An arginine projected from a helix beside the exposed strands of the binding site on the target, the class IV adenylate cyclase of Ignisphaera aggregans.

Target sequence: MAIEYEAKVEVEDLDEIERRLRAIGAHIVDATEEEDIYIDLSPCIDMVSRDIALRIRIYRAATSDRGRYEVTYKGPRKTKDLKVRTEISVAIDDGHRLLEIFRELGFTKYITVYKRRKIYRYGVAKIFLDDVRDLGKFVEIEIENANSIEEFREMLAKILDTLNLPKQLISKSYLEMILEKHNPAPNR

Starting 68-residue minibinder: MKVILSAMYSNEKNGVDAFLLKDEKTGKIFYKVLYYKRENGSMKQIGSKKFKTEKEMYKFVKEYLKSQ

Backbone model:
């Protein structure tokens, strides 16, 4: 079972953070434009009470000549301030066709989150610079091979200090933030 | 593909990410830009373009950033 350790903070200026990343020797891995479609499986599955999500990602990447699609299951969060959860992802050939399948099954409610993302690597850390439509600007930090939540918190604290990032972590997902800002569209 | 080098350029209305990419299968290198327009404080990608030379890429970047 793979557990993802990540943290999110809100920022005002992604360009400044990017300049700081480059100054400390981080290097860009990719830049993507992402359309994340979160399927509501209610009433069959109460996803809110279970704290789970099903996402179809449609994205284009600087490192690819073609669009890509991915479907992800996100399991319940294990902490209040960090995004520690099981994720299961599968690359697929056609995310639009998969959405159509869900619609034919009667799951016609979904929420879409659009973002532009730059991905940097700094040692064992991946640092995501996110410009999220209708929400704002965020930095996500993911640390590969952390052996415990305590190790992750120690490494995270060092990275936040080095990049002069806010210490106040955001536990809410982009989906949750969108839902709080807008009523979900019933079928569009 | 693998990013070898990158740079960013922006002004109040527009932005560009420029990449030097290497296809690890063929060893071929080329330049690619992603270009953006600012809308309500967010950058919206409006296109991408490939170039064989750095000079051609910079010409595009300069022209795009000057466009109003």
């Amino acid at each position: 079972m793979a557990i993802e350790y990540e943290a999110k903070v809100e920022v005002e200026d992604l360009d400044e953070i990017e300049r700081r990343l480059r100054a400390i020797g981080a290097h860009i891995v990719d830049a993507t434009e992402e359309e994340d479609i979160y399927i509501d499986l209610s009433p069959c599955i109460d996803m809110v009470s279970r704290d789970i999500a099903l996402r179809i990602r449609i994205y284009r990447a600087a490192t690819s000549d073609r669009g890509r699609y991915e479907v992800t299951y996100k399991g319940p969060r294990k902490t209040k301030d960090l995004k520690v959860r099981t994720e299961i992802s599968v690359a697929i050939d056609d995310g639009h066709r998969l959405l159509e399948i869900f619609r034919e099954l009667g799951f016609t409610k979904y929420i879409t989150v659009y973002k532009r993302r730059k991905i940097y690597r700094y040692g064992v850390a991946k640092i995501f610079l996110d410009d999220v439509r209708d929400l704002g600007k965020f930095v996500e930090i993911e640390i590969e091979n952390a052996n415990s939540i305590e190790e992750f918190r120690e490494m995270l604290a060092k990275i936040l200090d080095t990049l002069n990032l806010p210490k106040q972590l955001i536990s809410k997902s982009y989906l949750e933030m969108i839902l709080e800002k807008h009523n979900p569209a019933p079928n569009r | 593909m693998k990013v070898i080098l990158s740079a960013m350029y922006s002004n109040e209305k527009n932005g560009v990410d420029a990449f030097l990419l290497k296809d690890e299968k063929t060893g071929k290198i080329f330049y690619k830009v992603l270009y953006y327009k600012r809308e309500n404080g967010s950058m919206k990608q409006i296109g991408s373009k490939k170039f064989k030379t750095e000079k051609e890429m910079y010409k595009f970047v300069k022209e795009y950033l000057k466009s109003q």

All structures and binding effects described here were computed, not measured. Each candidate was made from, and compared with, the best design so far, termed the template. Mutated residues always belong to the binder.

## Candidate 1

Serine 6 was changed to glutamate and methionine 8 to arginine in the first strand. Ser6 had hydrogen-bonded to target Arg22 through backbone and side chain, while Met8 lay against target Asp15 and Glu18. With these mutations, predicted association seemed to deteriorate. Despite the apparently complementary charges, no reliable pose emerged, and the template was kept.

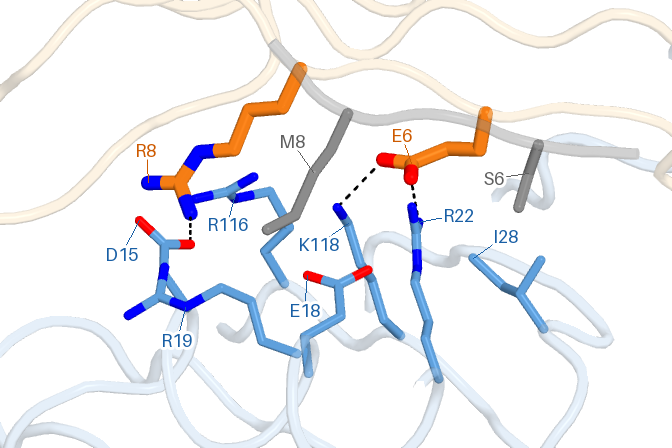
Serine 6 to glutamate and methionine 8 to arginine near target Asp15, Glu18 and Arg22, with old side chains gray, new ones orange and target residues blue. The close-ups each come from a single predicted structure, whose polar contacts are dashed; the text counts only contacts that most of the models share.

## Candidate 2

Serine 6 to threonine altered the same partner of target Arg22, and leucine 21 to valine shortened a second-strand residue that grazed target Ala62. The pair was a predicted setback. The binder could not be placed confidently, leaving the cause unresolved.

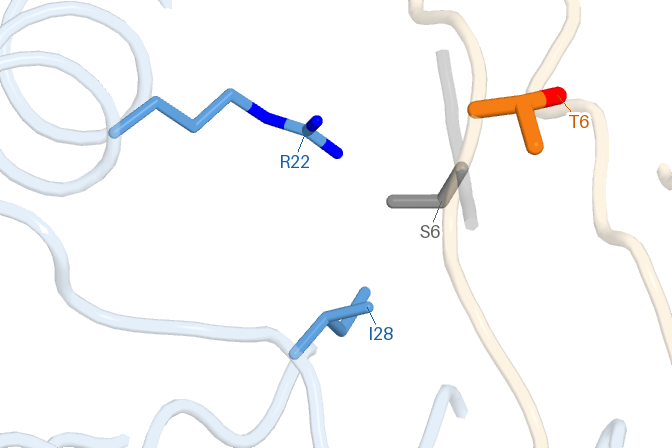
Serine 6 to threonine, overlaid on the template's pose, near target Arg22 and Ile28.

## Candidate 3

Aspartate 17 to glutamate accompanied leucine 21 to phenylalanine. Asp17, in the second strand, had formed salt bridges with target Arg116 and Lys118 near the like-charged Glu18; Leu21 had brushed target Ala62. Predicted binding was weaker. No dependable pose showed whether either larger side chain caused crowding.

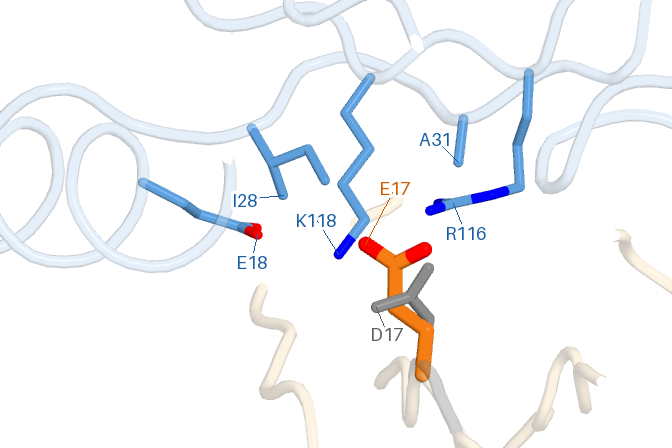
Aspartate 17 to glutamate, overlaid on the template's pose, near target Glu18, Arg116 and Lys118.

## Candidate 4

Methionine 8 was changed to proline and lysine 44 to phenylalanine. Met8 had rested on target Asp15 and Glu18; Lys44, in the fourth strand, had no lasting contact. Modelled association seemed to improve, and this became the template.

Pro8 packed against target Arg22, Phe44 met target Arg133, and binder Met1 gained a backbone hydrogen bond with target Thr63. An aromatic ring plausibly suited an arginine neighbor better than lysine did, although neither mutation was tested alone.

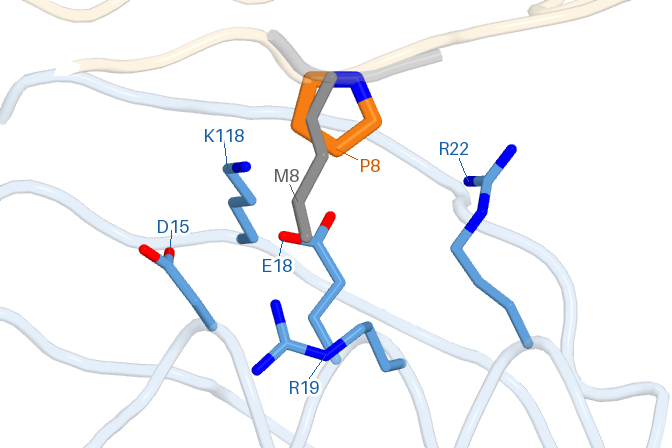
Methionine 8 to proline near target Asp15, Glu18 and Arg22.

## Candidate 5

Lysine 32 to leucine was combined with phenylalanine 44 to methionine. Lys32, in the third strand, had hydrogen-bonded to the backbone of target Ala62 and Ser64; Phe44 had leaned on target Arg133. The predictions marked a large setback. No trustworthy pose resulted, but leucine's side chain cannot donate those bonds, which may have contributed.

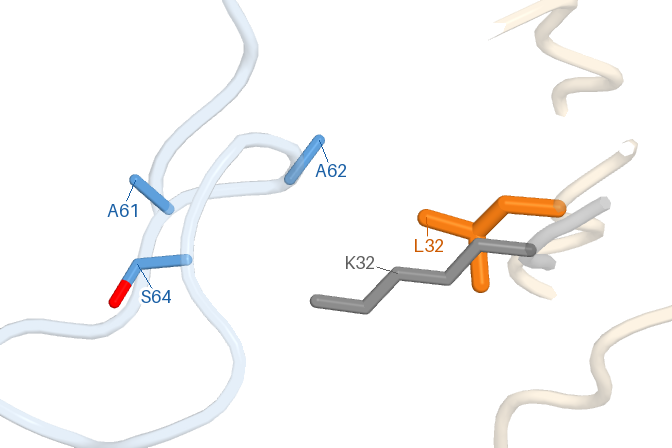
Lysine 32 to leucine near target Ala62 and Ser64.

## Candidate 6

Aspartate 17, paired in this template with target Lys118 and close to Glu18, was changed to asparagine. Computed binding was much weaker, with no clear placement. Because asparagine keeps the size but removes the charge, attraction to the target's basic patch probably outweighed repulsion from Glu18.

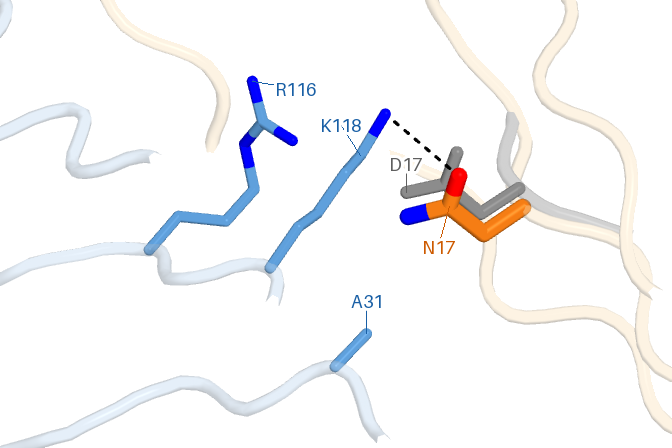
Aspartate 17 to asparagine near target Arg116 and Lys118.

## Candidate 7

Phenylalanine 19 was changed to tyrosine in the second strand, and tyrosine 36 to asparagine in the third. Phe19 had covered target Ile28 and Ala62, and Tyr36 target Arg116. Predicted association seemed to deteriorate. Tyr19 retained only Ala62, Asn36 scarcely reached Arg116, and binder Met1 lost its bond to target Thr63 and contact with Asp65. Reduced packing was a plausible cause.

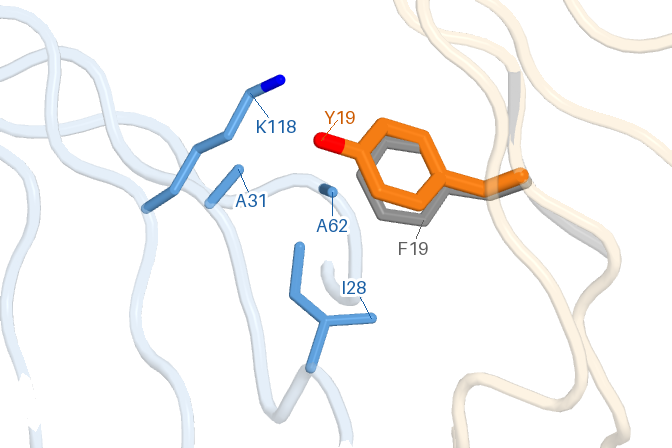
Phenylalanine 19 to tyrosine near target Ile28 and Ala62.

## Candidate 8

Leucine 21, in marginal contact with target Ala62, was changed to tyrosine. This was likely a major setback for modelled binding. The pose became uncertain; the position may have lacked room for a ring, although the contacts did not establish this.

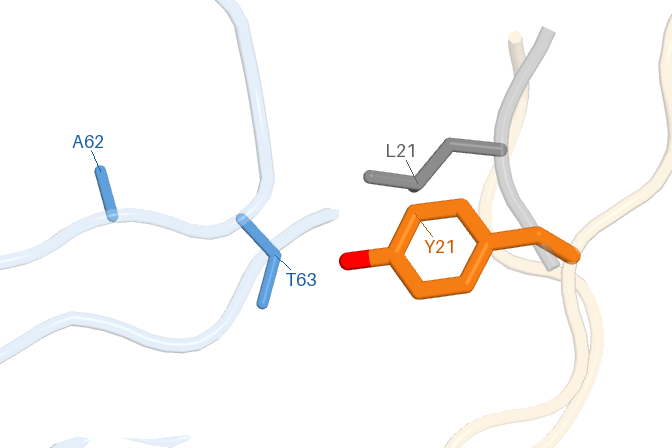
Leucine 21 to tyrosine near target Ala62 and Thr63.

## Candidate 9

Valine 3 to isoleucine and alanine 7 to glutamine enlarged two first-strand residues. Val3 had skimmed target Ile28, Val29 and Thr63, and Ala7 target Arg22. Predicted binding was stronger, and both were carried forward. Ile3 settled against Ile28 and Thr63, while Gln7 hydrogen-bonded to Arg22, suggesting that added reach at one or both positions helped.

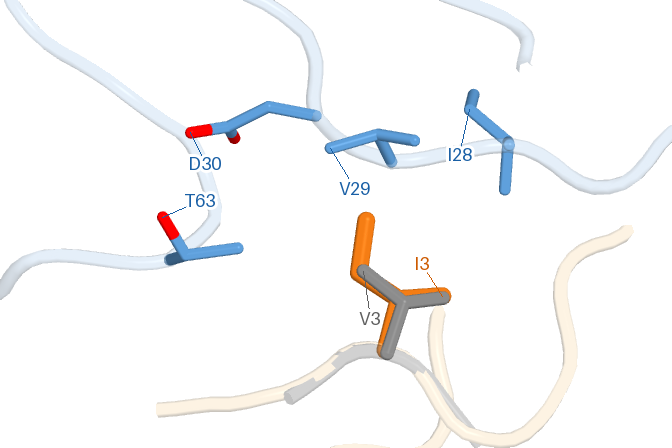
Valine 3 to isoleucine near target Ile28, Val29 and Thr63.

## Candidate 10

Aspartate 17 was changed to glutamate and fourth-strand lysine 50 to methionine. They had formed salt bridges with target Lys118 and Asp65, respectively. With both mutations, computed association seemed to decline. Glu17 kept Lys118 and also paired with target Arg22, but binder Gln7 lost its bond to that arginine and Met50 found no stable partner. Either loss could have offset the new bridge.

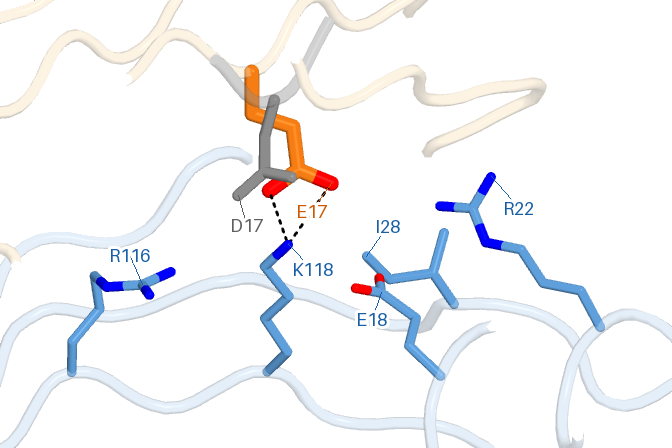
Aspartate 17 to glutamate near target Glu18, Arg22 and Lys118.

## Candidate 11

Methionine 43, in the fourth strand, was changed to aspartate. It had lain against target Arg116 and made a backbone hydrogen bond to target Asp131. The mutation was a predicted improvement and entered the template.

Asp43 kept both contacts and added a salt bridge to Arg116, which binder Asp17 also regained. Charge pairing apparently outweighed the proximity of acidic Asp131 and the loss of binder Ser42's bond to it.

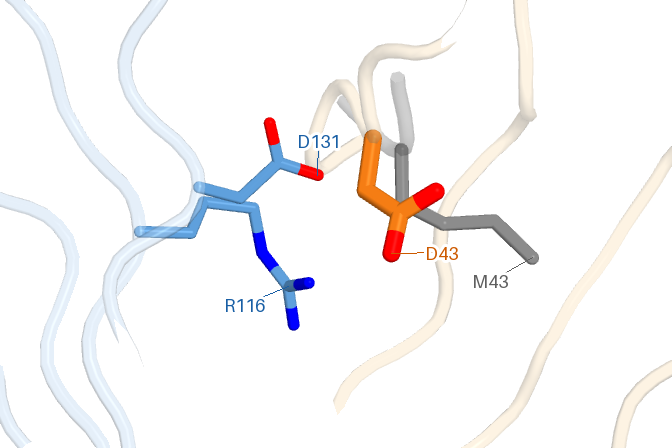
Methionine 43 to aspartate near target Arg116 and Asp131.

## Candidate 12

Serine 6 to alanine accompanied arginine 38 to glutamate. Ser6 had bonded to target Arg22, and third-strand Arg38 had formed a salt bridge with target Asp15. Expected binding was far weaker. Ala6 merely brushed target Ile28, binder Gln7 also released Arg22, and Glu38 had no persistent contact. Charge reversal and the lost hydrogen bonds may both have loosened the hold on the target helix.

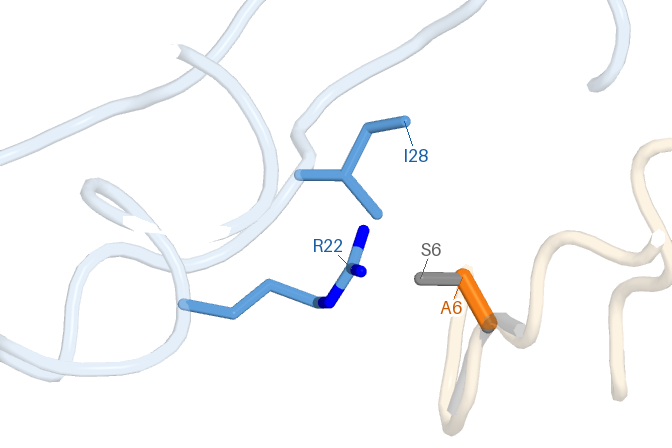
Serine 6 to alanine near target Arg22 and Ile28.

## Candidate 13

Methionine 1 was changed to serine and proline 8 to alanine. Terminal Met1 had contacted target Thr63 and Asp65, and Pro8 target Glu18. Modelled association seemed to deteriorate sharply. Ser1 kept the packing and backbone bond with Thr63 but lost Asp65; Ala8 only grazed target Arg22, to which binder Gln7 no longer bonded. Reduced packing or loss of proline's rigidity could have been responsible.

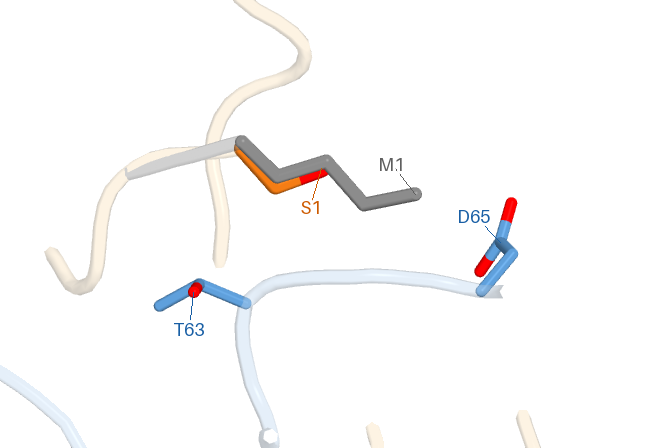
Methionine 1 to serine near target Thr63 and Asp65.

## Candidate 14

Phenylalanine 19 to methionine replaced the ring on target Ile28 and Ala62, and tyrosine 36 to histidine the ring on target Arg116. The combination was a computed setback. His36 retained Arg116, but Met19 lost Ile28, and the binder lost hydrogen bonds to target Arg22 and Ser64. Phenylalanine may have fitted the nonpolar patch better.

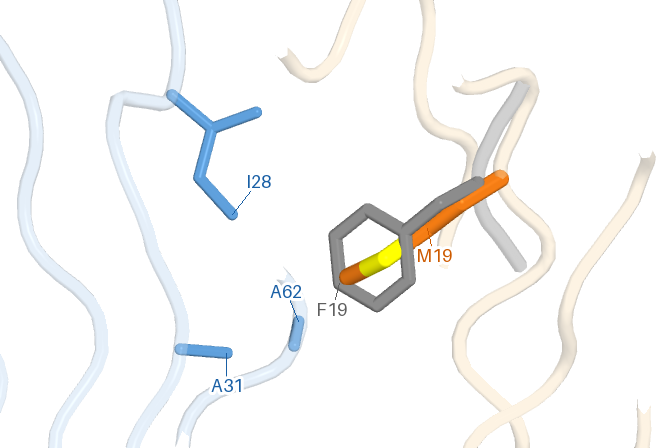
Phenylalanine 19 to methionine near target Ile28 and Ala62.

## Candidate 15

Isoleucine 3 was changed to glutamate and serine 48 to aspartate. Ile3 had packed against target Ile28 and Thr63; fourth-strand Ser48 had no regular partner. Predicted binding was much weaker, and no credible pose was found. Negative charge near target Ile28 and Asp30 was a possible cause.

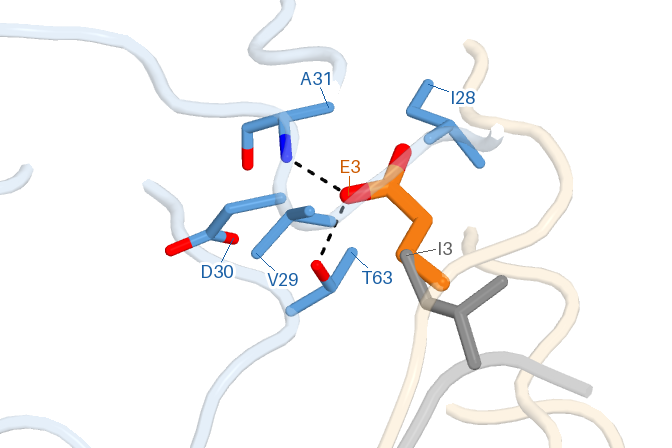
Isoleucine 3 to glutamate near target Ile28, Asp30 and Thr63.

## Candidate 16

Methionine 1 to phenylalanine was paired with tyrosine 36 to phenylalanine. Met1 had touched target Thr63 and Asp65, and Tyr36 target Arg116. Association seemed to worsen in the prediction. These contacts all persisted and Phe1 added target Ser64, so they did not explain the result.

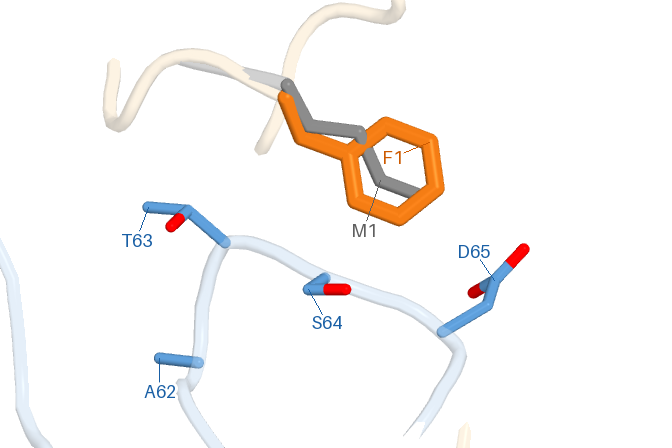
Methionine 1 to phenylalanine near target Thr63, Ser64 and Asp65.

## Candidate 17

Serine 6 was changed to glycine and glutamate 54 to lysine. Ser6 had bonded to target Arg22, whereas Glu54, in the binder's helix, had no sustained target contact. The pair was a predicted improvement and was retained.

Gly6 preserved the backbone bond to Arg22, Lys54 remained without a target partner, and binder Ile3 shifted from target Ile28 to Asp30. The serine hydroxyl thus appeared dispensable here, although the contacts did not reveal which mutation helped.

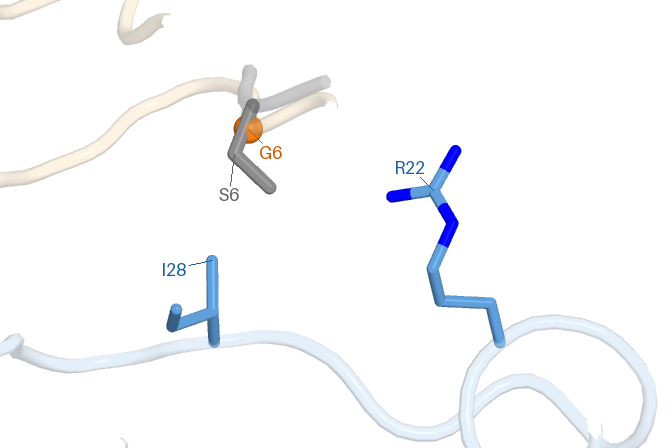
Serine 6 to glycine near target Arg22 and Ile28.

## Final design and target preferences

Candidate 17 was the best overall, with a confidently modelled interface and predicted binding far better than at the start. It carried Ile3, Gly6, Gln7, Pro8, Asp43, Phe44 and Lys54.

Final sequence: MKIILGQPYSNEKNGVDAFLLKDEKTGKIFYKVLYYKRENGSDFQIGSKKFKTKKEMYKFVKEYLKSQ

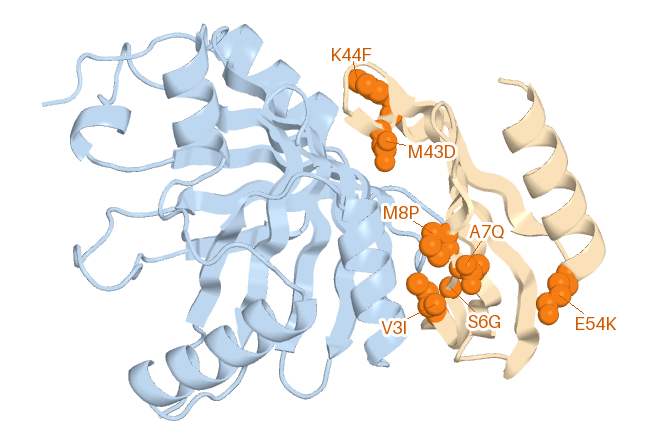
The final complex, with the target pale blue, the binder pale orange and side chains differing from the start shown as orange spheres.

The predictions most directly favored aspartates at binder positions 17 and 43, facing the patch formed by target Arg116 and Lys118, and disfavored tyrosine in place of Leu21. Each of these was supported by a single mutation.

The remaining preferences came from paired mutations and were less certain. At target Arg22, the predictions favored a backbone bond from Gly6, a polar Gln7 and a compact Pro8. Along target Ile28 and the loop from Ala62 to Asp65, they favored nonpolar Met1, Ile3 and Phe19, with Lys32 donating hydrogen bonds to the loop backbone. Aromatic Tyr36 and Phe44 suited target Arg116 and Arg133, while basic Arg38 and Lys50 complemented target Asp15 and Asp65.

The predictions argued against neutralizing or lengthening binder Asp17, placing an acid at position 3, removing the positive charges at 32, 38 or 50, or replacing Phe19 and Tyr36, even with similar side chains.